Student: The target is the bacterial large ribosomal subunit protein bL21: MYAVFQSGGKQHRVSEGQTIRLEKLDIATGETVEFDQVLMVANGDDIKIGAPVVEGVKIKAEVVAHGRGEKIKIVKFRRRKHSRKQQGHRQWFTDVKITGIA

The starting binder is a nanobody: QVQLQESGGGLVQPGGSLRLSCAASGFTFDDYTMSWVRQAPGEGREWVSSIEIRIFAKYYADSVKGRFTIARDNVKNTLYLLMDSLKSDDTAVYYCARGRYGRRGEFDSWGQGTQVTVSS

Predicted structure:
Amino acid sequence: MYAVFQSGGKQHRVSEGQTIRLEKLDIATGETVEFDQVLMVANGDDIKIGAPVVEGVKIKAEVVAHGRGEKIKIVKFRRRKHSRKQQGHRQWFTDVKITGIA
Amino acid sequence: QVQLQESGGGLVQPGGSLRLSCAASGFTFDDYTMSWVRQAPGEGREWVSSIEIRIFAKYYADSVKGRFTIARDNVKNTLYLLMDSLKSDDTAVYYCARGRYGRRGEFDSWGQGTQVTVSS
């Protein structure tokens, strides 16, 4: 069984027990979060597609960890200067474990 | 200017249901965490539920999990709290609150509150 839900402009395909990495959530580790923008649910041959969302289904997850990702290098080239500026950019993330799809 | 106005409170029997509304104006709804906070008589304010609007993430206090649902209507710029299986311990003034980044207890705007009373 898996579902696809939308969060933060992204779609996530998940199954129960899976850990996924999301953009930072402002909630402590061990706490739970719910997402109800479920676009589809597949349970074997039983597939439900939302219009635009599947009613009455939500994704339940538990916050496992918060962290900061690797720096994203941004390379800018300036015409006729042959110079390069690299800008480090770290994004905060939250790992969550999917505890339920219902 | 930021305005938050709660409505939908009232008297209800134990086991009953209510839907609270919070009409919001004067700000871009998507950039904020919206929350419900309650205050029982003689108590401090207690966080109930939050929604991070942009990412559709919903959070609940343990005391209300499975009974309350936070929701929004982007067209009406309105936040809801759907309360089911109400208990006497849910008696409180319920406030709608705005925060940035969803931090509990860090709110920059509050509504006037709506009274919810659960008694037989």
């Amino acid at each position: 069984m898996y579902a696809v839900f939308q969060s933060g402009g992204k779609q996530h395909r998940v199954s129960e027990g899976q850990t996924i990495r999301l953009e930072k959530l402002d909630i402590a580790t061990g706490e739970t979060v719910e997402f109800d923008q479920v676009l589809m649910v597949a349970n074997g041959d039983d597939i439900k597609i939302g219009a635009p969302v599947v009613e009455g289904v939500k994704i339940k997850a538990e916050v496992v960890a918060h962290g900061r990702g690797e720096k994203i290098k941004i390379v800018k080239f300036r015409r006729r200067k042959h110079s390069r500026k690299q800008q480090g950019h770290r994004q905060w993330f939250t790992d969550v474990k999917i505890t339920g799809i219902a | 200017q930021v305005q938050l106005q709660e409505s939908g409170g009232g008297l209800v029997q134990p086991g009953g249901s209510l839907r609270l509304s919070c009409a919001a104006s004067g700000f871009t709804f998507d950039d904020y965490t919206m929350s419900w906070v309650r205050q029982a008589p003689g108590e401090g304010r207690e966080w109930v539920s939050s929604i991070e609007i942009r990412i559709f993430a919903k959070y609940y206090a343990d005391s209300v999990k499975g009974r309350f649902t936070i929701a929004r209507d982007n067209v009406k710029n309105t936040l809801y709290l759907l309360m089911d299986s109400l208990k006497s311990d849910d008696t409180a003034v319920y406030y709608c609150a705005r925060g940035r980044y969803g931090r509990r207890g860090e709110f920059d705007s509050w509504g006037q509150g709506t009274q919810v009373t659960v008694s037989s």

How does it sit, numbering each chain sequentially?

Tutor: Its CDR2 lies along a target strand, with binder Lys58 pairing backbones with target Glu34. Binder Arg54 and Lys58 form salt bridges with target Glu23 and Asp36, while CDR3 reaches the target's Asp26 loop. All structures and binding effects here are computed predictions, not laboratory measurements.

Student: Does the binder mutation Lys58Tyr weaken or strengthen the grip?

Tutor: It greatly weakens the predicted grip. No reliable pose emerges, plausibly because neutral tyrosine cannot replace lysine's salt bridge to target Asp36.

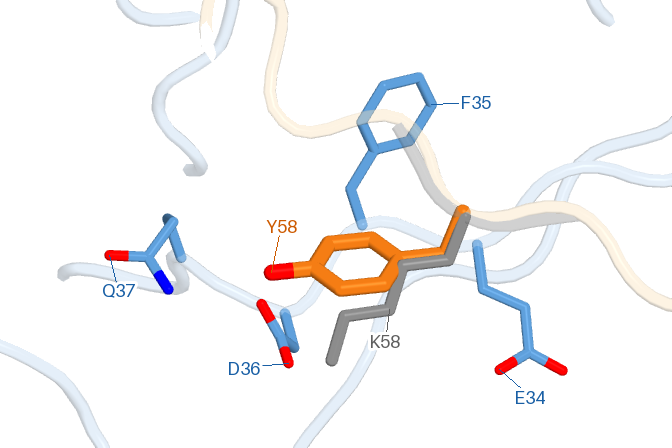
Lys58Tyr, with the old side chain gray, the new one orange, and target Glu34 through Gln37 blue. Throughout, dashed lines are the polar contacts of just the one model drawn; the text counts only contacts that most of the models share.

Student: Is binding lost with Ile55Phe plus Gly102Ala?

Tutor: Yes, predicted binding declines sharply, with no dependable pose. Binder Ile55 fits against target Gly8 and Glu23, where a ring may be too bulky, and Gly102 only grazes target Asp26. This step cannot separate the mutations.

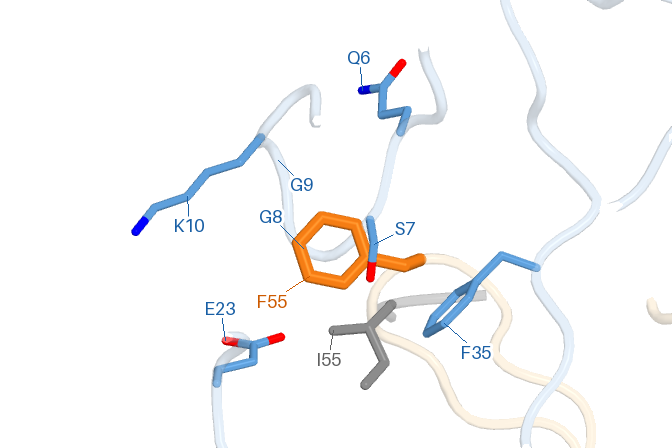
Ile55Phe near target Ser7, Gly8 and Glu23.

Student: Any binding penalty from Ala57Asn?

Tutor: Yes, a large predicted penalty, and the placement becomes uncertain. Alanine's methyl group rests on target Phe35, a hydrophobic spot that probably suits a larger, polar amide poorly.

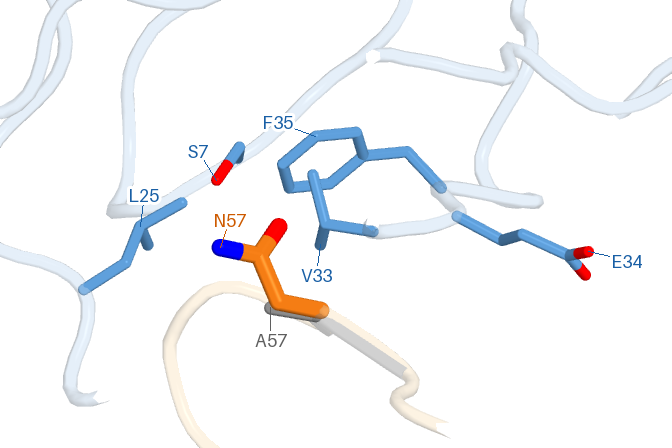
Ala57Asn near target Leu25, Val33 and Phe35.

Student: Is Arg54Lys with Lys58Tyr a gain or a loss?

Tutor: A heavy loss in the model, which finds no convincing pose. Position 54 stays positive but has less reach toward target Glu23. Lys58Tyr is already damaging alone, so the effect of Arg54Lys is unclear.

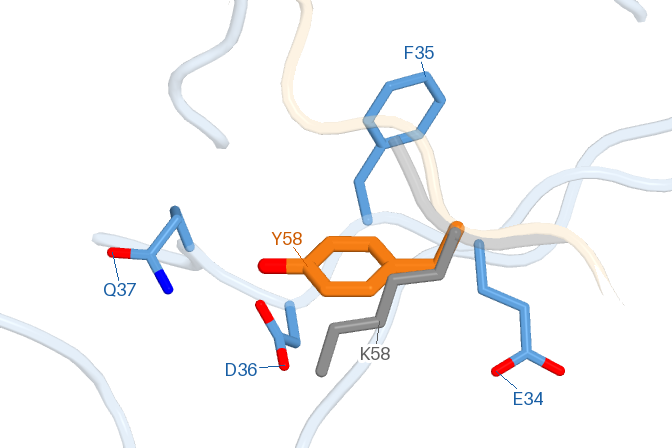
Lys58Tyr near target Glu34, Phe35 and Asp36.

Student: Does Arg54Asn loosen or tighten the hold?

Tutor: It loosens the predicted hold drastically, leaving the pose unresolved. Asparagine is short and neutral, so losing the salt bridge to target Glu23 is the likely cause.

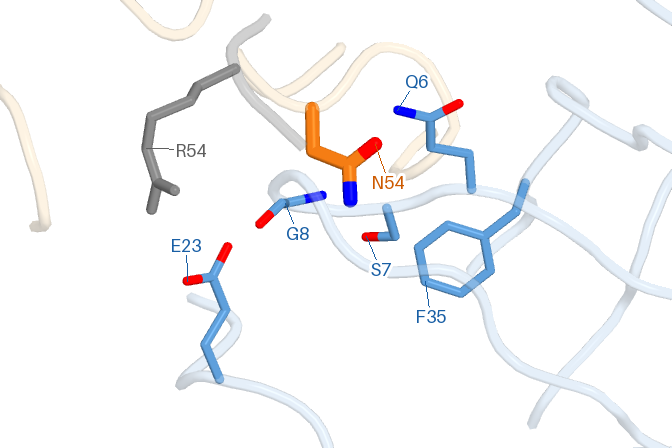
Arg54Asn near target Ser7, Gly8 and Glu23.

Student: Does binding survive Arg54Glu plus Lys58Phe?

Tutor: Computed binding falls steeply, and no trustworthy pose remains. Neither replacement can keep its salt bridge, and the new glutamate may also repel target Glu23.

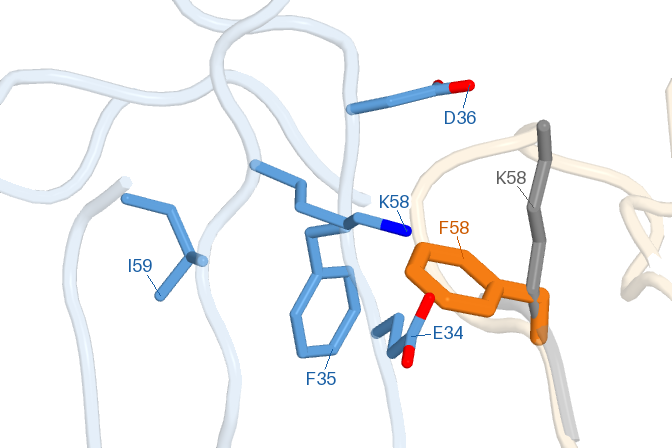
Lys58Phe near target Glu34, Phe35 and Asp36.

Student: Any penalty from Ala57Pro with Gly105Lys?

Tutor: Yes, a severe one in the model, which cannot place this variant reliably. Proline could distort the binder's backbone beside target Phe35. Binder Gly105 has no consistent target contact, but its mutation may still contribute.

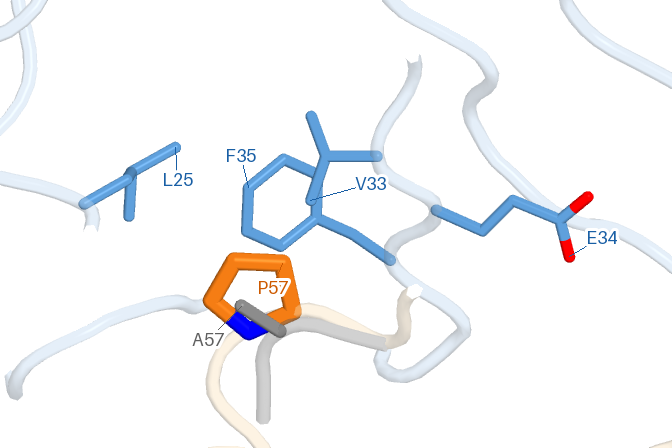
Ala57Pro near target Val33, Glu34 and Phe35.

Student: Is Phe56Thr with Lys58Val a gain or a loss?

Tutor: A large predicted loss, without a settled pose. The binder gives up both the ring against target Gln37 and the charge facing target Asp36, and either could matter.

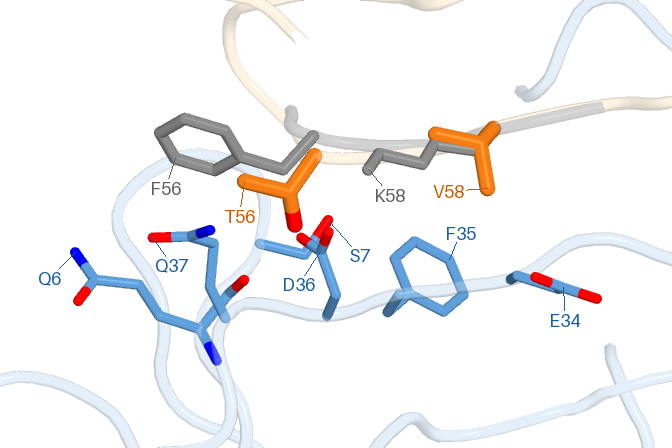
Phe56Thr and Lys58Val near target Glu34, Asp36 and Gln37.

Student: Does Arg103Asn weaken or strengthen the grip?

Tutor: It weakens the predicted grip, though less than the earlier mutations. In the starting design, this arginine lies against target Asp26 and hydrogen-bonds to it through its own backbone. A shorter side chain may support that less well, but the new pose is too uncertain to tell.

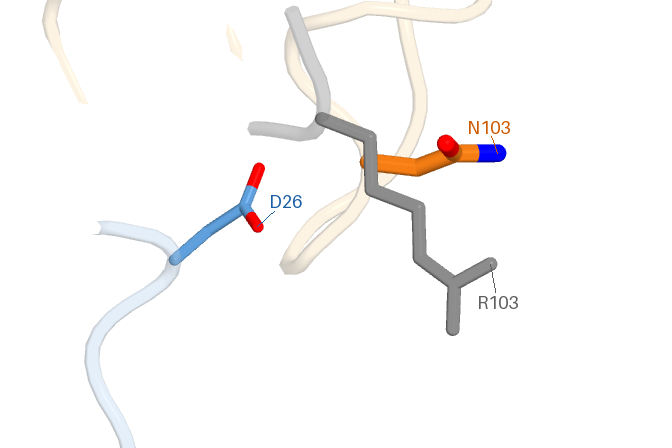
Arg103Asn near target Asp26.

Student: Is binding lost with Arg54Tyr?

Tutor: Yes, modelled binding drops a long way, with no clear pose. Tyrosine is large but uncharged, which suggests that bulk cannot substitute for a positive charge beside target Glu23.

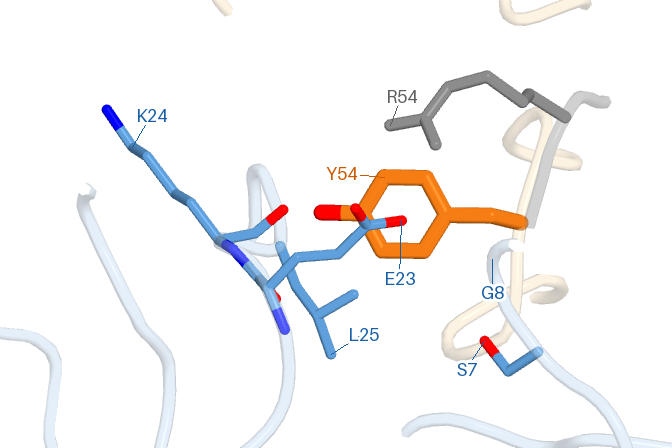
Arg54Tyr near target Glu23, Lys24 and Leu25.

Student: Any penalty from Glu52Gln?

Tutor: None; it's a large predicted bonus, and this variant replaces the start as the running best. Glutamate only skims target Leu25 and Asp26, whereas glutamine settles against both and hydrogen-bonds to the Asp26 backbone. Binder Thr33 and Tyr59 also gain hydrogen bonds to that aspartate, and binder Arg104 leans on it, although binder Lys65 loses its bond to target Thr32.

Glutamine has nearly the same shape as glutamate, but it is neutral and can donate hydrogen bonds. Removing a negative charge beside an acidic target residue probably lets this whole region close up.

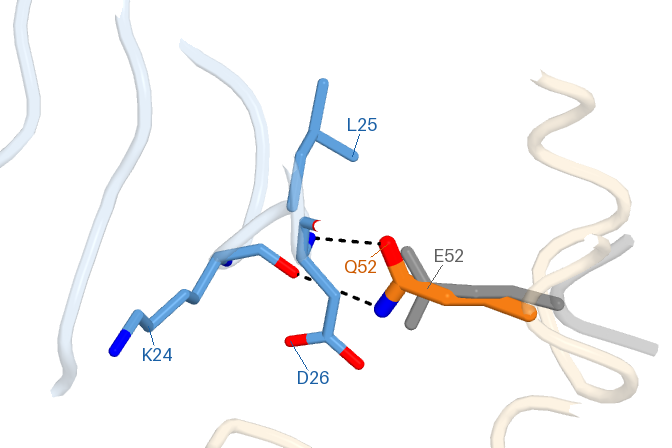
Glu52Gln near target Lys24, Leu25 and Asp26.

Student: With Gln52 carried forward, is Phe56His a gain or a loss?

Tutor: Seemingly neither; the prediction is a wash, so the running best stands. Either ring rests on target Gln37, suggesting that this contact tolerates a smaller, more polar aromatic.

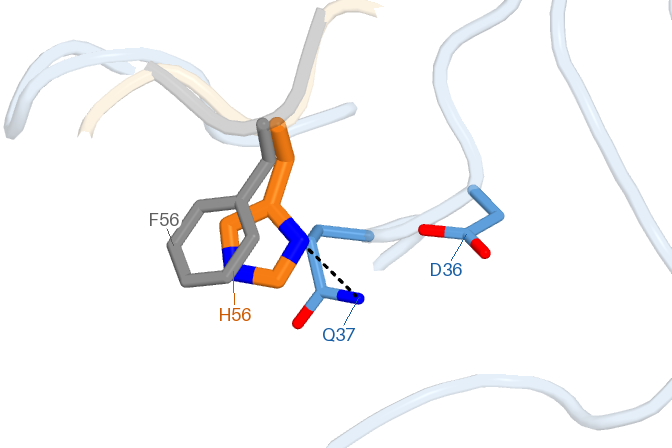
Phe56His near target Asp36 and Gln37.

Student: Does Arg54Thr loosen or tighten the hold?

Tutor: It greatly loosens the predicted hold, and the pose becomes unreliable. Threonine cannot form the salt bridge to target Glu23, which apparently still matters with binder Gln52 in place.

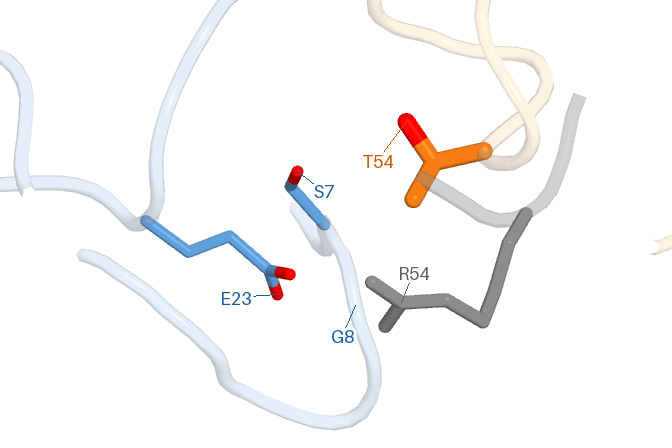
Arg54Thr near target Ser7, Gly8 and Glu23.

Student: Is binding lost with Lys58Met?

Tutor: Yes, predicted binding declines. Methionine keeps the backbone pairing with target Glu34 and lies against Glu34, Phe35 and Asp36, but the salt bridge is gone. The added packing seems not to repay the missing charge.

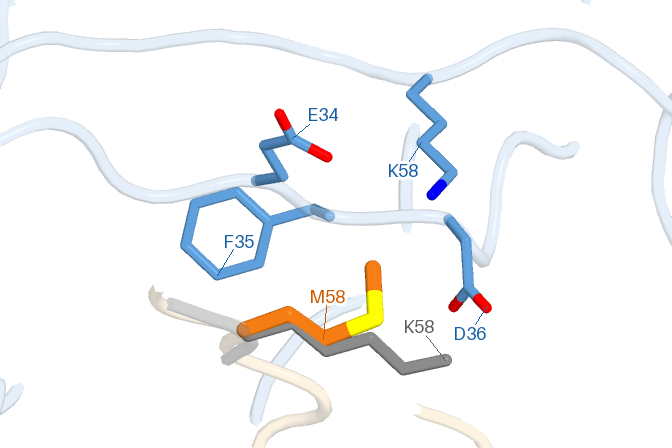
Binder Lys58Met near target Glu34, Phe35 and Asp36.

Student: Any penalty from Tyr59Ile with Gly102Tyr?

Tutor: Yes, a large computed penalty. In the running best, binder Tyr59 and the backbone of Gly102 both hydrogen-bond to target Asp26. Their replacements touch target Ile27 and Glu31 but make neither bond, and binder Thr33 and Arg104 also let go of Asp26. New packing elsewhere apparently cannot compensate, though neither mutation can be blamed alone.

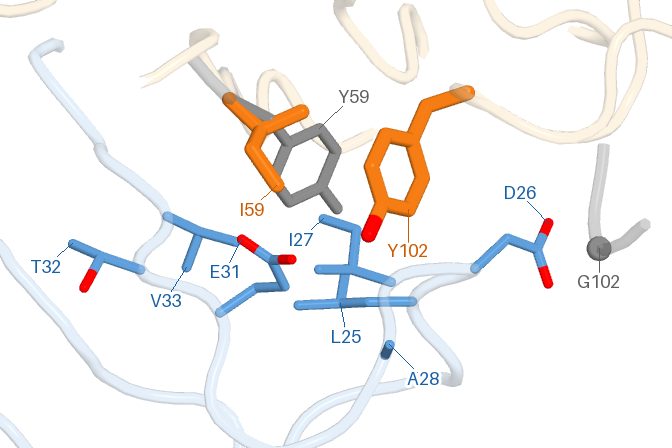
Tyr59Ile and Gly102Tyr near target Asp26, Ile27, Glu31 and Val33.

Student: Is Ala57Val with Arg104Gly a gain or a loss?

Tutor: A major predicted loss, with no credible pose. Branched valine may crowd target Phe35, while glycine removes the side chain lying on target Asp26 and Ile27. Either or both could be responsible.

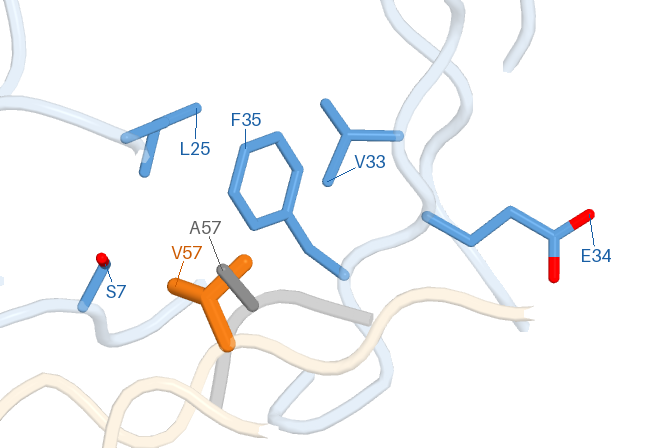
Ala57Val near target Leu25, Val33 and Phe35.

Student: Does Arg103Glu weaken or strengthen the grip?

Tutor: Neither, the predicted grip is essentially unchanged, and arginine stays. Unlike in the starting design, binder Arg103 now only brushes target Asp26, as does the glutamate. That may explain why a charge reversal is tolerated here although asparagine is costly earlier.

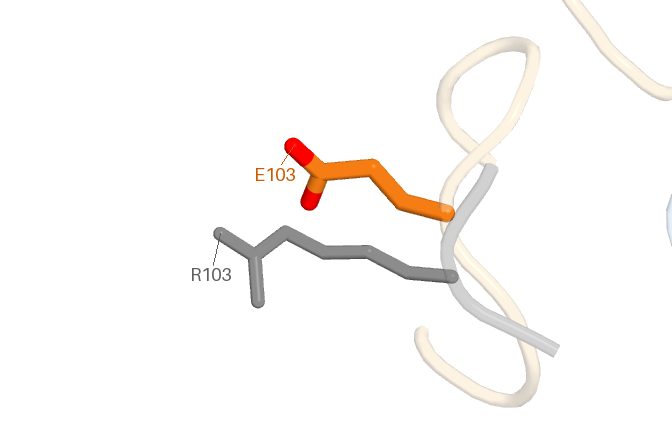
Arg103Glu, with no target residue close enough to be drawn.

Student: Is binding lost with Phe56His plus Gly102Ala?

Tutor: No, predicted binding improves, and both mutations join the running best. Histidine keeps the contact with target Gln37. Glycine already hydrogen-bonds to target Asp26, but alanine pairs with it backbone to backbone and adds packing against target Ile27. Binder Tyr101 now meets Asp26, and binder Arg103 forms a salt bridge with target Glu31. In exchange, binder Gln52 slips off target Leu25, and binder Arg104 leaves the loop.

Since Phe56His alone is neutral, Gly102Ala probably drives the gain, possibly with help from the histidine. That also points to Ile55Phe as the likelier problem in the earlier pair.

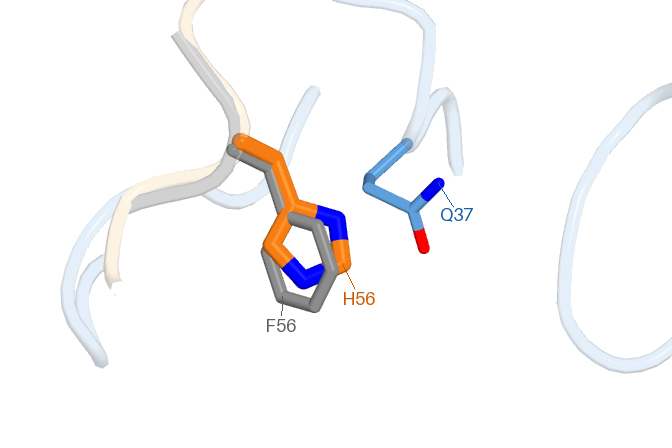
Phe56His near target Gln37.

Student: Any penalty from Ile55Leu?

Tutor: None; it's a predicted bonus, giving a new running best. Leucine keeps the hydrogen bond from its backbone to target Ser7 and still touches target Glu23, but loses contact with target Gly8. The contacts don't explain the improvement.

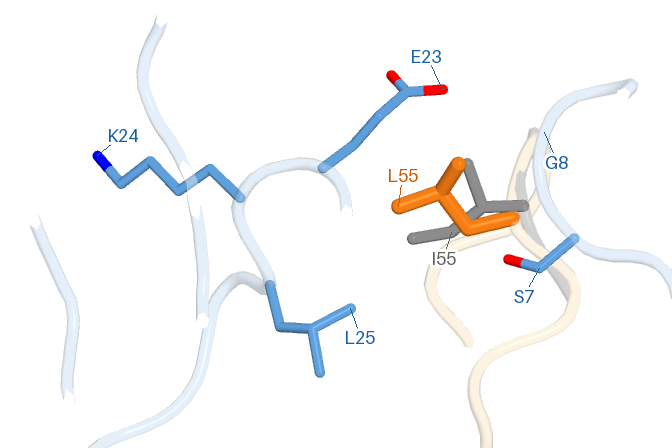
Ile55Leu near target Ser7, Gly8 and Glu23.

Student: Which variant ranks highest overall?

Tutor: The one carrying Glu52Gln, Ile55Leu, Phe56His and Gly102Ala. It has a confidently modelled interface and is predicted to bind far better than the start: QVQLQESGGGLVQPGGSLRLSCAASGFTFDDYTMSWVRQAPGEGREWVSSIQIRLHAKYYADSVKGRFTIARDNVKNTLYLLMDSLKSDDTAVYYCARGRYARRGEFDSWGQGTQVTVSS

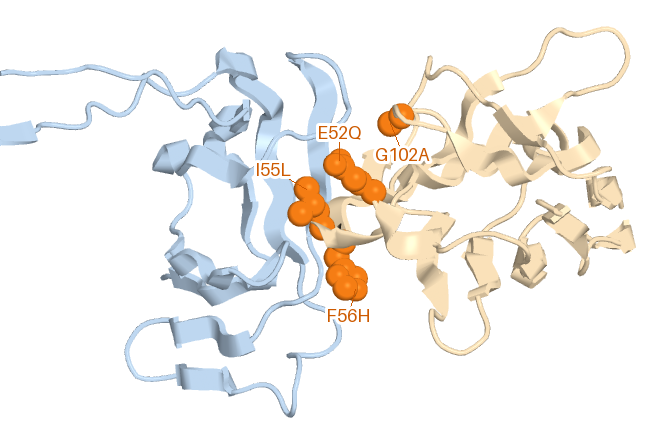
The whole final complex, with the target pale blue, the binder pale orange and the side chains that differ from the start as orange spheres.

Student: What does this target want from a binder?

Tutor: The predictions favor positive charges facing its acidic residues: binder Arg54 against target Glu23, and binder Lys58 against target Asp36, with backbone pairing to target Glu34. Between them, the binder does best with leucine at 55, a ring at 56 beside target Gln37, and a small alanine at 57 on target Phe35.

Around target Asp26 and Ile27, they favor neutral hydrogen bonding and close packing, supplied by binder Gln52, Thr33, Tyr59 and Ala102. The role of binder Arg103 varies with its neighbors, and in the best design it pairs with target Glu31.

They argue against a negative charge at binder position 52, losing the positive charge at 54 or 58, and enlarging 57. Bulky rings at 55 or 102 also look risky, though that evidence comes only from paired mutations.